# Nanobody substitutions against a Burkholderiaceae CaMKII association family protein

A glutamine on a target helix lay where all three binding loops of the starting nanobody met, with a leucine on the same helix and an acidic strand alongside. The target was a calcium/calmodulin dependent kinase II association family protein from Burkholderiaceae, or possibly one domain of it.

Target sequence: MNEEQRILAREQERAQAMIRADIETLSDILSDSLVWVHSSARVQSKSEFLQTLGARDTRYLDIEFDDCVVRIYGGAAVVTGLARMRAEIAGTEKSLRNRYTAVWSREGGRWRMISWQSTALPAEQASGVAR

Starting nanobody: QVQLQESGGGLVQAGGSLRLSCTVSGRTSPLGTNGWFRQAAGKGREFVAAMGWVTDSTYHTDSVKGRFTISKDSAKNTMYLQMNSLKPEDTAVYYCAHSKSVALSPTAEKYDNWGQGTQVTVSS

Here is the predicted structure of the unmutated complex.
């Protein structure tokens, strides 16, 4: 398994753990230095993100990825792509469509996510073009 | 467009084994999941198993646990269902399905693309 495959496996595992609210798995994948920037511009540390998920204040119902590209620069990796998420936030179900950048760092022989940044796509038009 | 092609179906005696293959083309992301479903004559489509393309996690319905194993060869874009200790009630058309979702879902509506199916017949 090459390093790009390792990063993609960690990305899919992270997203699956978010859907399950699997705090233990997420705590292993997320760096203690994590900065998570939501498409709303809200910023969370690792502990804040995990607390929100564990308390069910945010519940991820589904996550899809598309157009993922991995670029590796020594001990860092940058992933860009599209993410579509269904989430329940403060009791309201939301459908989120974001372009994102995630940054991973090699910490003690493991890839851990240190940054997530997302930007909301414009509202999808009824006659929208696929791709 | 994601396209799926199943193969490996056939007639087998009860207690026997069979391996189904599902070759997937046209994926626009290395992430996502594939699942196996089956439909016996006169019945609805039933979930069998699911697996992610880049993770090793799997999910099998209870009636096949210990007998069926989903697996993959990502380099060949192929997902497999190894079926052991086959029983007559396993007789069905087996469908392969793909989803852009990372979730291992037993719900058919979560899958975006489907193969045409392959018949498995288990004689007593």
């Amino acid at each position: 398994m090459n390093e790009e495959q390792r990063i993609l496996a960690r990305e899919q595992e992270r997203a699956q753990a978010m859907i399950r609210a699997d705090i233990e798995t997420l705590s292993d994948i997320l760096s203690d230095s994590l900065v998570w920037v939501h498409s709303s511009a809200r910023v969370q540390s690792k502990s804040e993100f995990l607390q929100t998920l564990g308390a069910r204040d945010t519940r991820y119902l589904d996550i899809e990825f598309d157009d993922c590209v991995v670029r590796i620069y020594g001990g860092a990796a940058v992933v860009t792509g599209l993410a579509r998420m269904r989430a329940e936030i403060a009791g309201t179900e939301k459908s989120l469509r974001n372009r994102y950048t995630a940054v991973w760092s090699r910490e003690g022989g493991r890839w851990r996510m240190i940054s997530w940044q997302s930007t909301a796509l414009p509202a999808e038009q009824a006659s929208g073009v696929a791709r | 467009q994601v396209q799926l092609q199943e193969s490996g179906g056939g007639l087998v005696q009860a207690g026997g084994s069979l391996r189904l293959s599902c070759t997937v083309s046209g994926r626009t992301s290395p992430l996502g999941t594939n699942g196996w479903f089956r439909q016996a004559a006169g019945k609805g489509r039933e979930f069998v198993a699911a697996m992610g393309w880049v993770t090793d996690s799997t999910y099998h319905t209870d009636s096949v646990k210990g007998r069926f194993t989903i697996s993959k060869d990502s380099a060949k874009n192929t997902m497999y269902l190894q079926m052991n200790s086959l029983k007559p009630e396993d007789t069905a058309v087996y469908y392969c399905a793909h989803s852009k979702s990372v979730a291992l879902s037993p719900t058919a509506e979560k899958y975006d693309n489907w193969g045409q199916g392959t018949q498995v017949t288990v004689s007593s």

All structures and binding outcomes were computed, and none was checked by experiment. Numbering ran sequentially along each chain, without an antibody scheme. The glutamine was target Gln12, contacted by binder Gly32 in CDR1, Val54 and Thr55 in CDR2, and Val102 in CDR3. Each design was made from the best sequence so far, called the parent sequence.

Design 1. Binder Ser29 in CDR1, which rested against target Asp66, was changed to Val, and Ser57 in CDR2, which grazed target Gln16, to Asp. With the starting sequence as the baseline, the pair greatly raised predicted affinity and was carried forward. Val29 lay against target Leu8, and Asp57 hydrogen-bonded to Gln16. Binder Lys110 also gained a salt bridge to target Asp62, while binder Thr28 lost its hydrogen bond to Asp66. Both the nonpolar contact and the new polar bonds plausibly helped, but the substitutions' effects could not be separated.

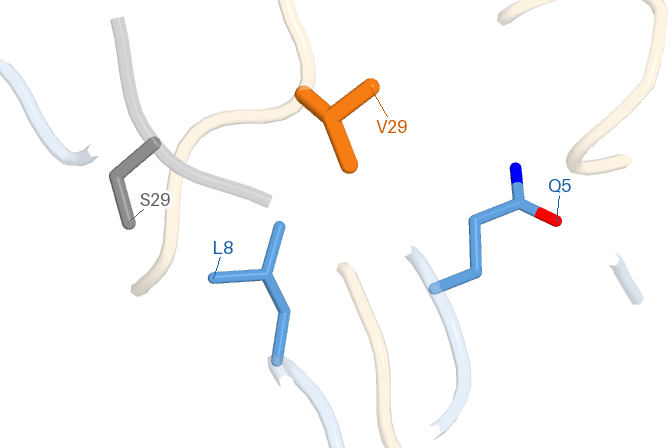
Ser29 to Val near target Gln5 and Leu8, with the old binder laid onto the new pose, the old side chain gray, the new one orange and target residues blue. These views use one predicted model apiece and draw its polar contacts as dashes; the description keeps to bonds found in a majority of the models.

Design 2. Binder Trp53 in CDR2, in only marginal contact with target Gln12, became Ser. Set against the parent sequence, the variant showed superior predicted binding, and Ser53 was kept. Serine touched Gln12 just as lightly, so the contacts did not explain the gain. Removing a bulky ring may have let the loop settle more easily.

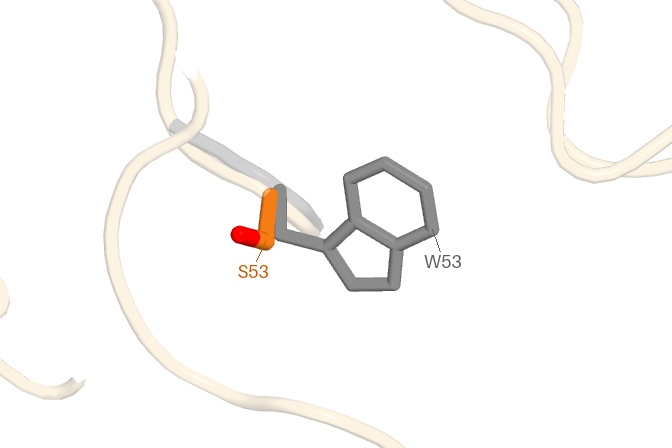
Trp53 to Ser, with no target residue near enough to draw.

Design 3. Binder Val29, against target Leu8, was returned to Ser, and Val54, against target Leu8, Ala9 and Gln12, became Gln. With both in place, the binder appeared to underperform the parent sequence in the prediction. Ser29 had no stable contact, Gln54 no longer reached Ala9, and binder Thr55 replaced Asp57 in bonding to target Gln16. Less nonpolar cover around Leu8 was a likely cost, though neither substitution was tested alone.

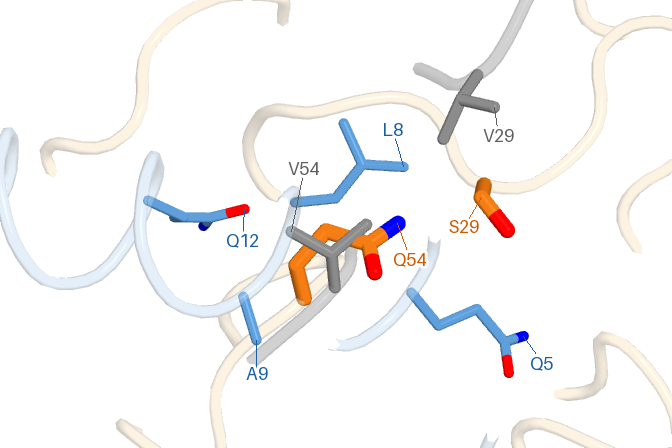
Val29 to Ser and Val54 to Gln, with target Gln5, Leu8, Ala9 and Gln12.

Design 4. Binder Gly32, whose backbone hydrogen-bonded to target Gln12, became Asn. The resulting binder was predicted to underperform the parent sequence by a wide margin. The backbone bond survived, but binder Val29 left target Leu8 and binder Asp57 lost target Gln16. A side chain here probably crowded the interface and shifted the neighboring loops.

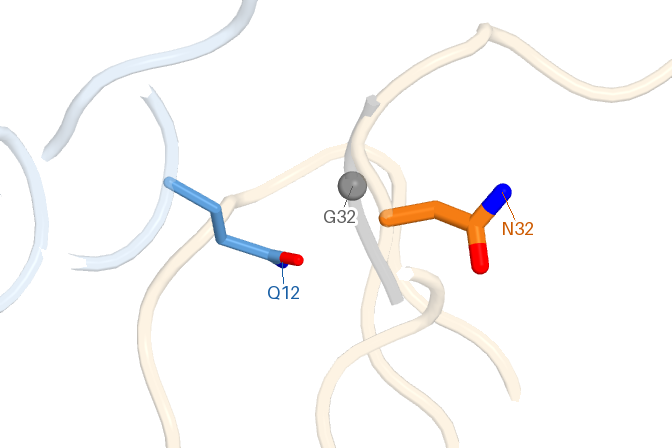
Gly32 to Asn beside target Gln12.

Design 5. Binder Val102 was changed to Gln. The valine had nestled among target Gln12, Ala15, Gln16, Ile63 and Phe65, with its backbone bonded to Gln16 and Ile63. Relative to the parent sequence, the substitution sharply lowered predicted affinity. Gln102 kept the Ile63 bond and added one to Gln12, but neither it nor binder Asp57 held Gln16. This largely nonpolar pocket between helix and strand seemed poorly suited to a longer, polar side chain.

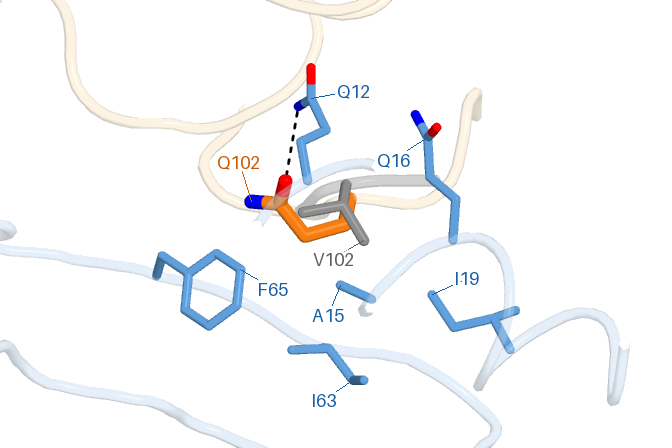
Val102 to Gln among target Gln12, Ala15, Gln16, Ile19, Ile63 and Phe65.

Design 6. Binder Thr28 in CDR1, which brushed target Cys68, became Asn. The variant's computed binding was indistinguishable from that of the parent sequence, and Thr28 stayed. Asn28 only skimmed target Cys68 and Val69, suggesting a tolerant rim position. An added salt bridge between binder Lys110 and target Glu64 brought no evident benefit.

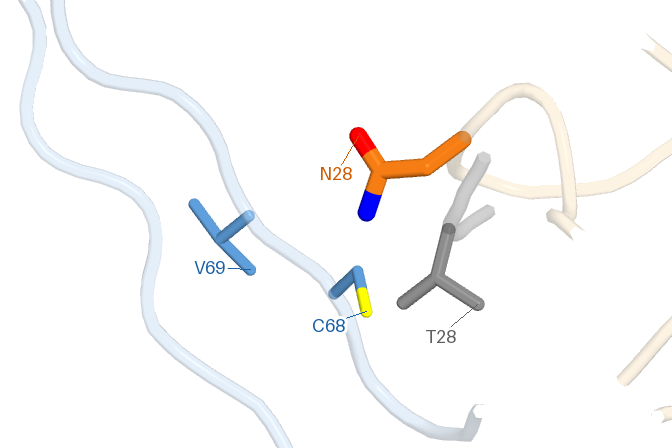
Thr28 to Asn near target Cys68 and Val69.

Design 7. Binder Ser101 in CDR3, hydrogen-bonded to target Asp62, became Ala. With alanine in place, the modelled binder appeared to match the parent sequence, which was retained. Ala101 lost the bond and made only glancing contact with target Asp62, Ile63 and Glu64. The hydroxyl seemed dispensable, perhaps because water could satisfy the aspartate equally well.

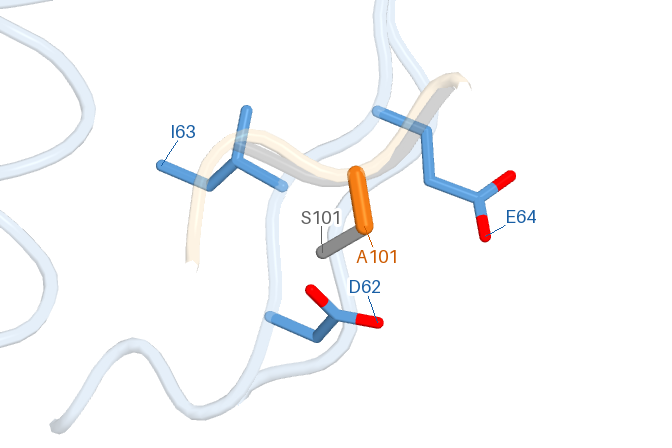
Ser101 to Ala alongside target Asp62, Ile63 and Glu64.

Design 8. Binder Thr55, which leaned on target Gln12, became Lys, and Ser101, bonded to target Asp62, became Gly. This binder fell far below the parent sequence in predicted binding. Lys55 stretched over target Ala9, Gln12 and Glu13, binder Asp57 lost target Gln16, and the backbone of binder residues 102 and 103 took up bonds to Asp62. Lysine may have displaced CDR2, or glycine may have loosened CDR3.

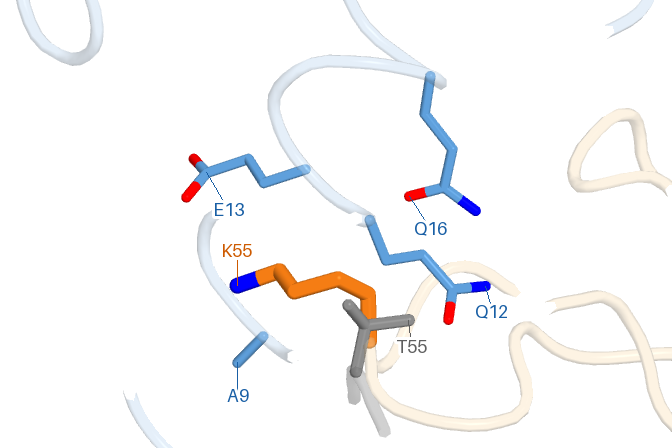
Thr55 to Lys with target Ala9, Gln12, Glu13 and Gln16.

Design 9. Binder Lys100 in CDR3 became His, and Ser101 became Asp. The lysine had lain along target Glu64, paired backbones with Phe65 and formed a salt bridge to Asp66, while the serine bonded to target Asp62. Against the parent sequence, the substitutions greatly lowered predicted affinity. No reliable binding pose emerged, so new contacts could not be assigned. Losing a positive charge and adding a negative one beside an acidic strand was a plausible cause.

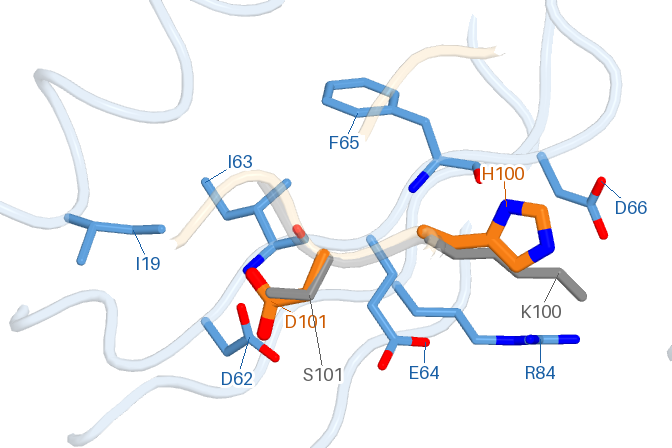
Lys100 to His and Ser101 to Asp, laid onto the earlier design's pose, near target Asp62, Glu64, Phe65 and Asp66.

Design 10. Binder Lys100 and Lys110 in CDR3, salt-bridged to target Asp66 and Asp62 respectively, both became Arg. Compared with the parent sequence, predicted binding was about the same, and the lysines stayed. Both bridges persisted, and Arg100 added another to target Glu64 but approached target Arg84. Arg110, like the lysine, sat near target Arg86. Preserving positive charge seemed sufficient, with the extra attraction perhaps offset by repulsion.

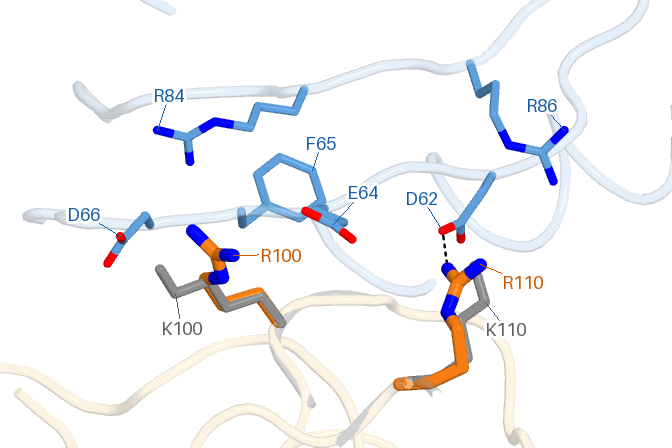
Lys100 to Arg and Lys110 to Arg, with target Asp62, Glu64, Asp66, Arg84 and Arg86.

Design 11. Binder Ser101, the hydrogen-bond partner of target Asp62, became Thr. With threonine in place, the binder appeared weaker than the parent sequence in the prediction. The bond remained, so the contacts offered no explanation. Since alanine had been tolerated, the branched side chain may have strained the loop.

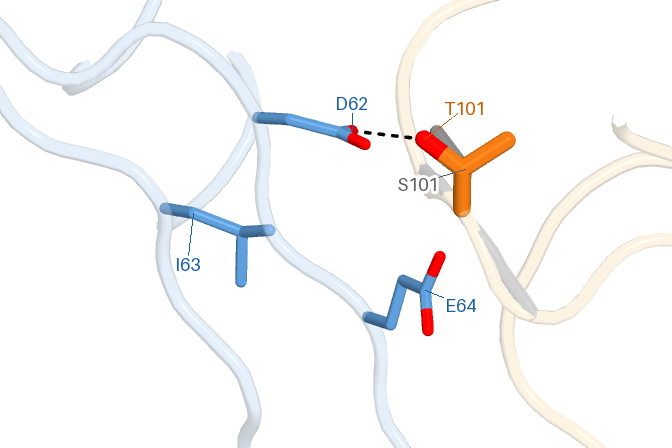
Ser101 to Thr beside target Asp62, Ile63 and Glu64.

Design 12. Binder Asp57, hydrogen-bonded to target Gln16, became Gln. This binder was predicted to underperform the parent sequence. Gln57 still bonded to Gln16, but binder Val54 lost contact with target Leu8. Aspartate's shorter reach, or its negative charge in the vicinity of target Arg20, may have mattered beyond the bond itself.

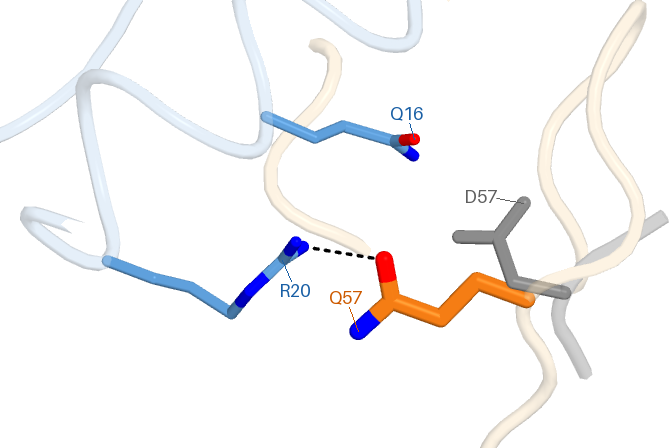
Asp57 to Gln near target Gln16 and Arg20.

Design 13. Binder Lys110, bridged to target Asp62 but close to the like charge of target Arg86, became Tyr. With the parent sequence as the baseline, the substitution lowered computed affinity. Tyr110 found no lasting contact with the target. Losing the salt bridge apparently cost more than relieving the repulsion returned.

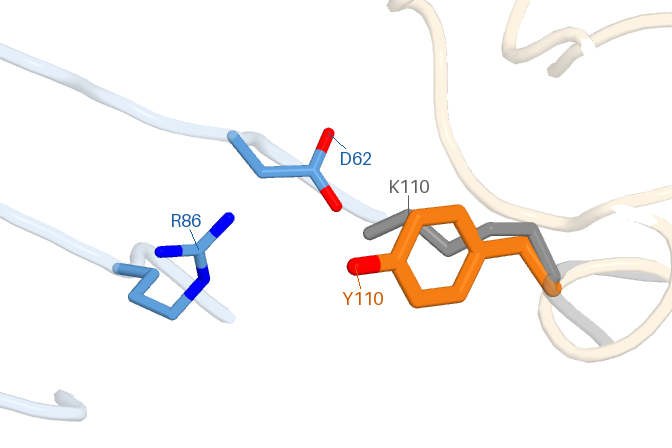
Lys110 to Tyr with target Asp62 and Arg86.

Design 14. Binder Ala103 in CDR3, which scarcely reached target Asp62, became Asn. Set against the parent sequence, the variant had superior predicted binding and was carried forward. Asn103 hydrogen-bonded to Asp62 and to the backbone of target Leu61. Its short amide probably extended the loop's hold along the strand through bonds that a methyl group could not form.

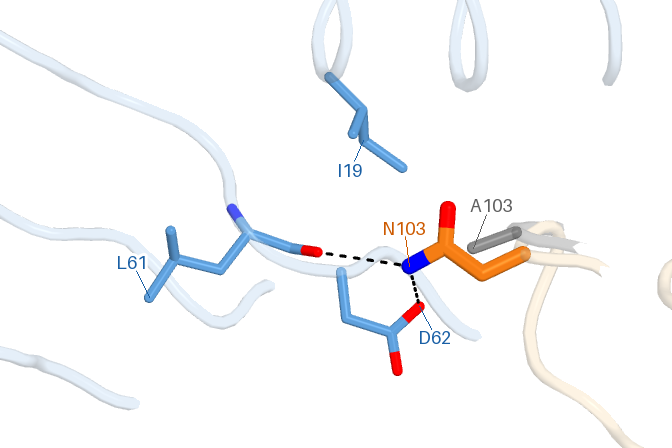
Ala103 to Asn near target Ile19, Leu61 and Asp62.

Design 15. Binder Val102, seated in the pocket and paired with the backbone of target Ile63, became Pro. With proline in place, the modelled binder appeared to fall far short of the parent sequence. Pro102 touched target Gln12, Gln16 and Ile19 but lost Ile63 and Phe65, and binder Asn103 lost both hydrogen bonds. Proline's lack of a backbone NH likely helped detach this stretch from the strand.

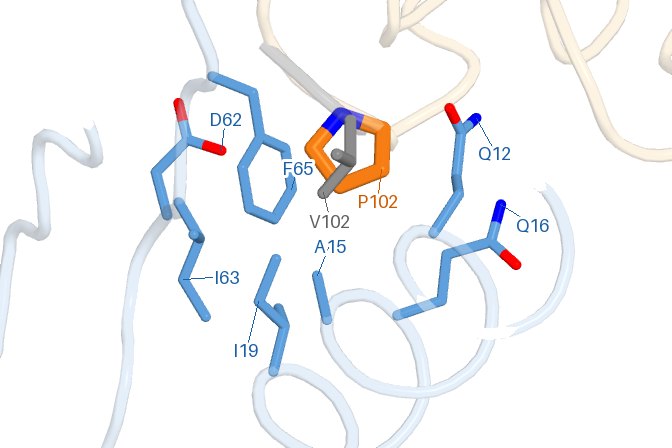
Val102 to Pro among target Gln12, Ala15, Gln16, Ile19, Ile63 and Phe65.

Design 16. Binder Gly32, backbone-bonded to target Gln12, became Thr, and Val54, against target Leu8, Ala9 and Gln12, became Arg. The binder heavily underperformed the parent sequence in predicted binding. Both positions kept their partners, but binder Leu31 lost target Cys68 and binder Asp57 lost target Gln16. The same losses had followed Gly32 to Asn, suggesting crowding at position 32, although arginine could also have contributed.

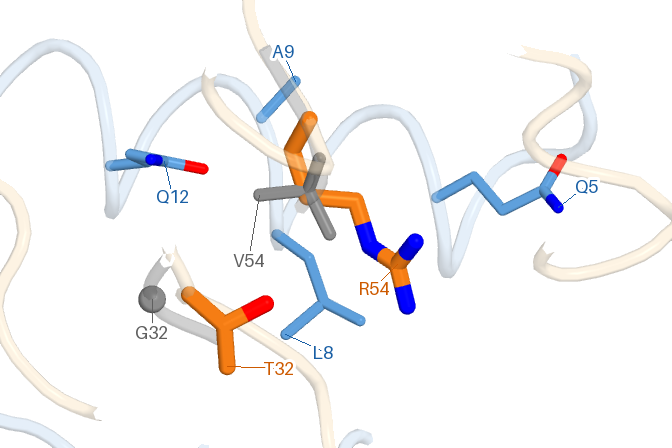
Gly32 to Thr and Val54 to Arg, with target Gln5, Leu8, Ala9 and Gln12.

Design 17. Binder Thr33 in CDR1, which had no consistent target contact, became Val. The substitution kept predicted affinity at about the level of the parent sequence and was not adopted. Val33 also stayed clear of the target, while binder Thr55 gained contact with target Ala9 and binder Val102 lost its packing against target Ile63. The similar shapes of threonine and valine probably made the exchange tolerable.

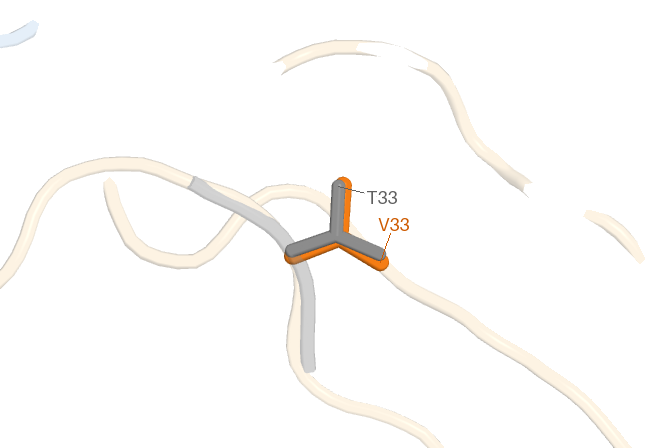
Thr33 to Val, with no target residue close enough to show.

Design 18. Binder Thr107 in CDR3, also without a regular partner on the target, became Arg. The variant's computed binding could not be distinguished from that of the parent sequence, and Thr107 stayed. Arg107 made no persistent contact either, so its charge presumably lay too far from the acidic strand to matter.

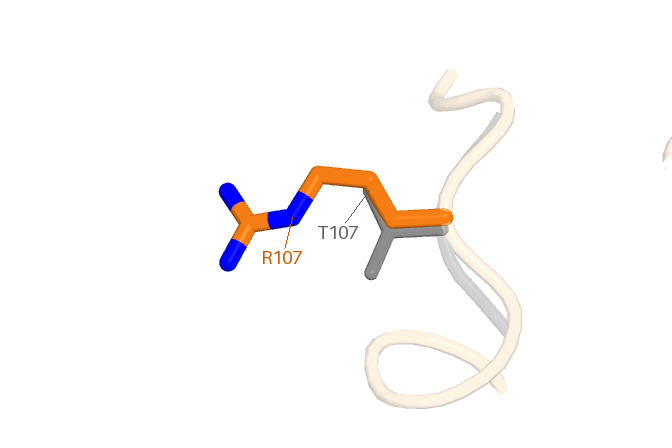
Thr107 to Arg, with no target residue within drawing range.

The best sequence overall was design 14, which combined Ser29 to Val, Trp53 to Ser, Ser57 to Asp and Ala103 to Asn. Its predicted binding was far better than that of the starting nanobody, and its interface was modelled with confidence.

Final nanobody: QVQLQESGGGLVQAGGSLRLSCTVSGRTVPLGTNGWFRQAAGKGREFVAAMGSVTDDTYHTDSVKGRFTISKDSAKNTMYLQMNSLKPEDTAVYYCAHSKSVNLSPTAEKYDNWGQGTQVTVSS

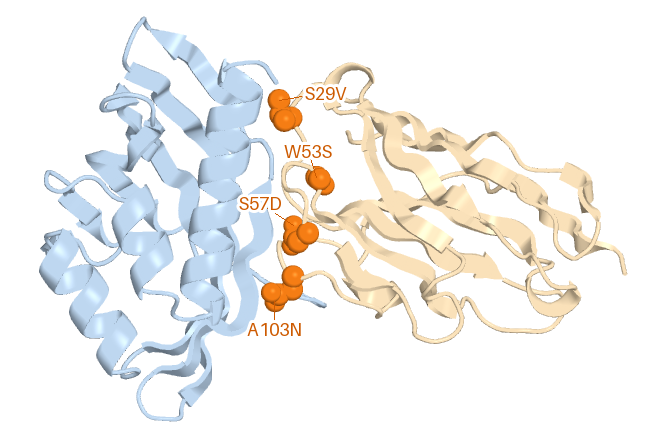
The final complex, with the target pale blue, the binder pale orange and side chains that differ from the start as orange spheres.

The predictions favored a binder that held both the target's helix and its acidic strand. In CDR3, this meant a compact nonpolar Val102 in the pocket, with its backbone free to pair with target Ile63, a positive residue at 100 facing target Asp66, and Asn103 bonding to target Leu61 and Asp62. Binder position 101 accepted Ser or Ala. Position 110 did better with Lys or Arg than with Tyr, although its salt bridge was absent from the final model.

Along the helix, the favored binder covered target Leu8 with nonpolar Val29, Leu31 and Val54, kept Gly32 beside target Gln12, offered Asp57 to target Gln16, and carried Ser rather than Trp at 53. The predictions disfavored designs with a side chain at 32, Gln or Pro at 102, Thr at 101, or a more negative CDR3 facing the strand. Long polar residues at 54 and 55 also appeared in poorer designs, though only alongside other substitutions.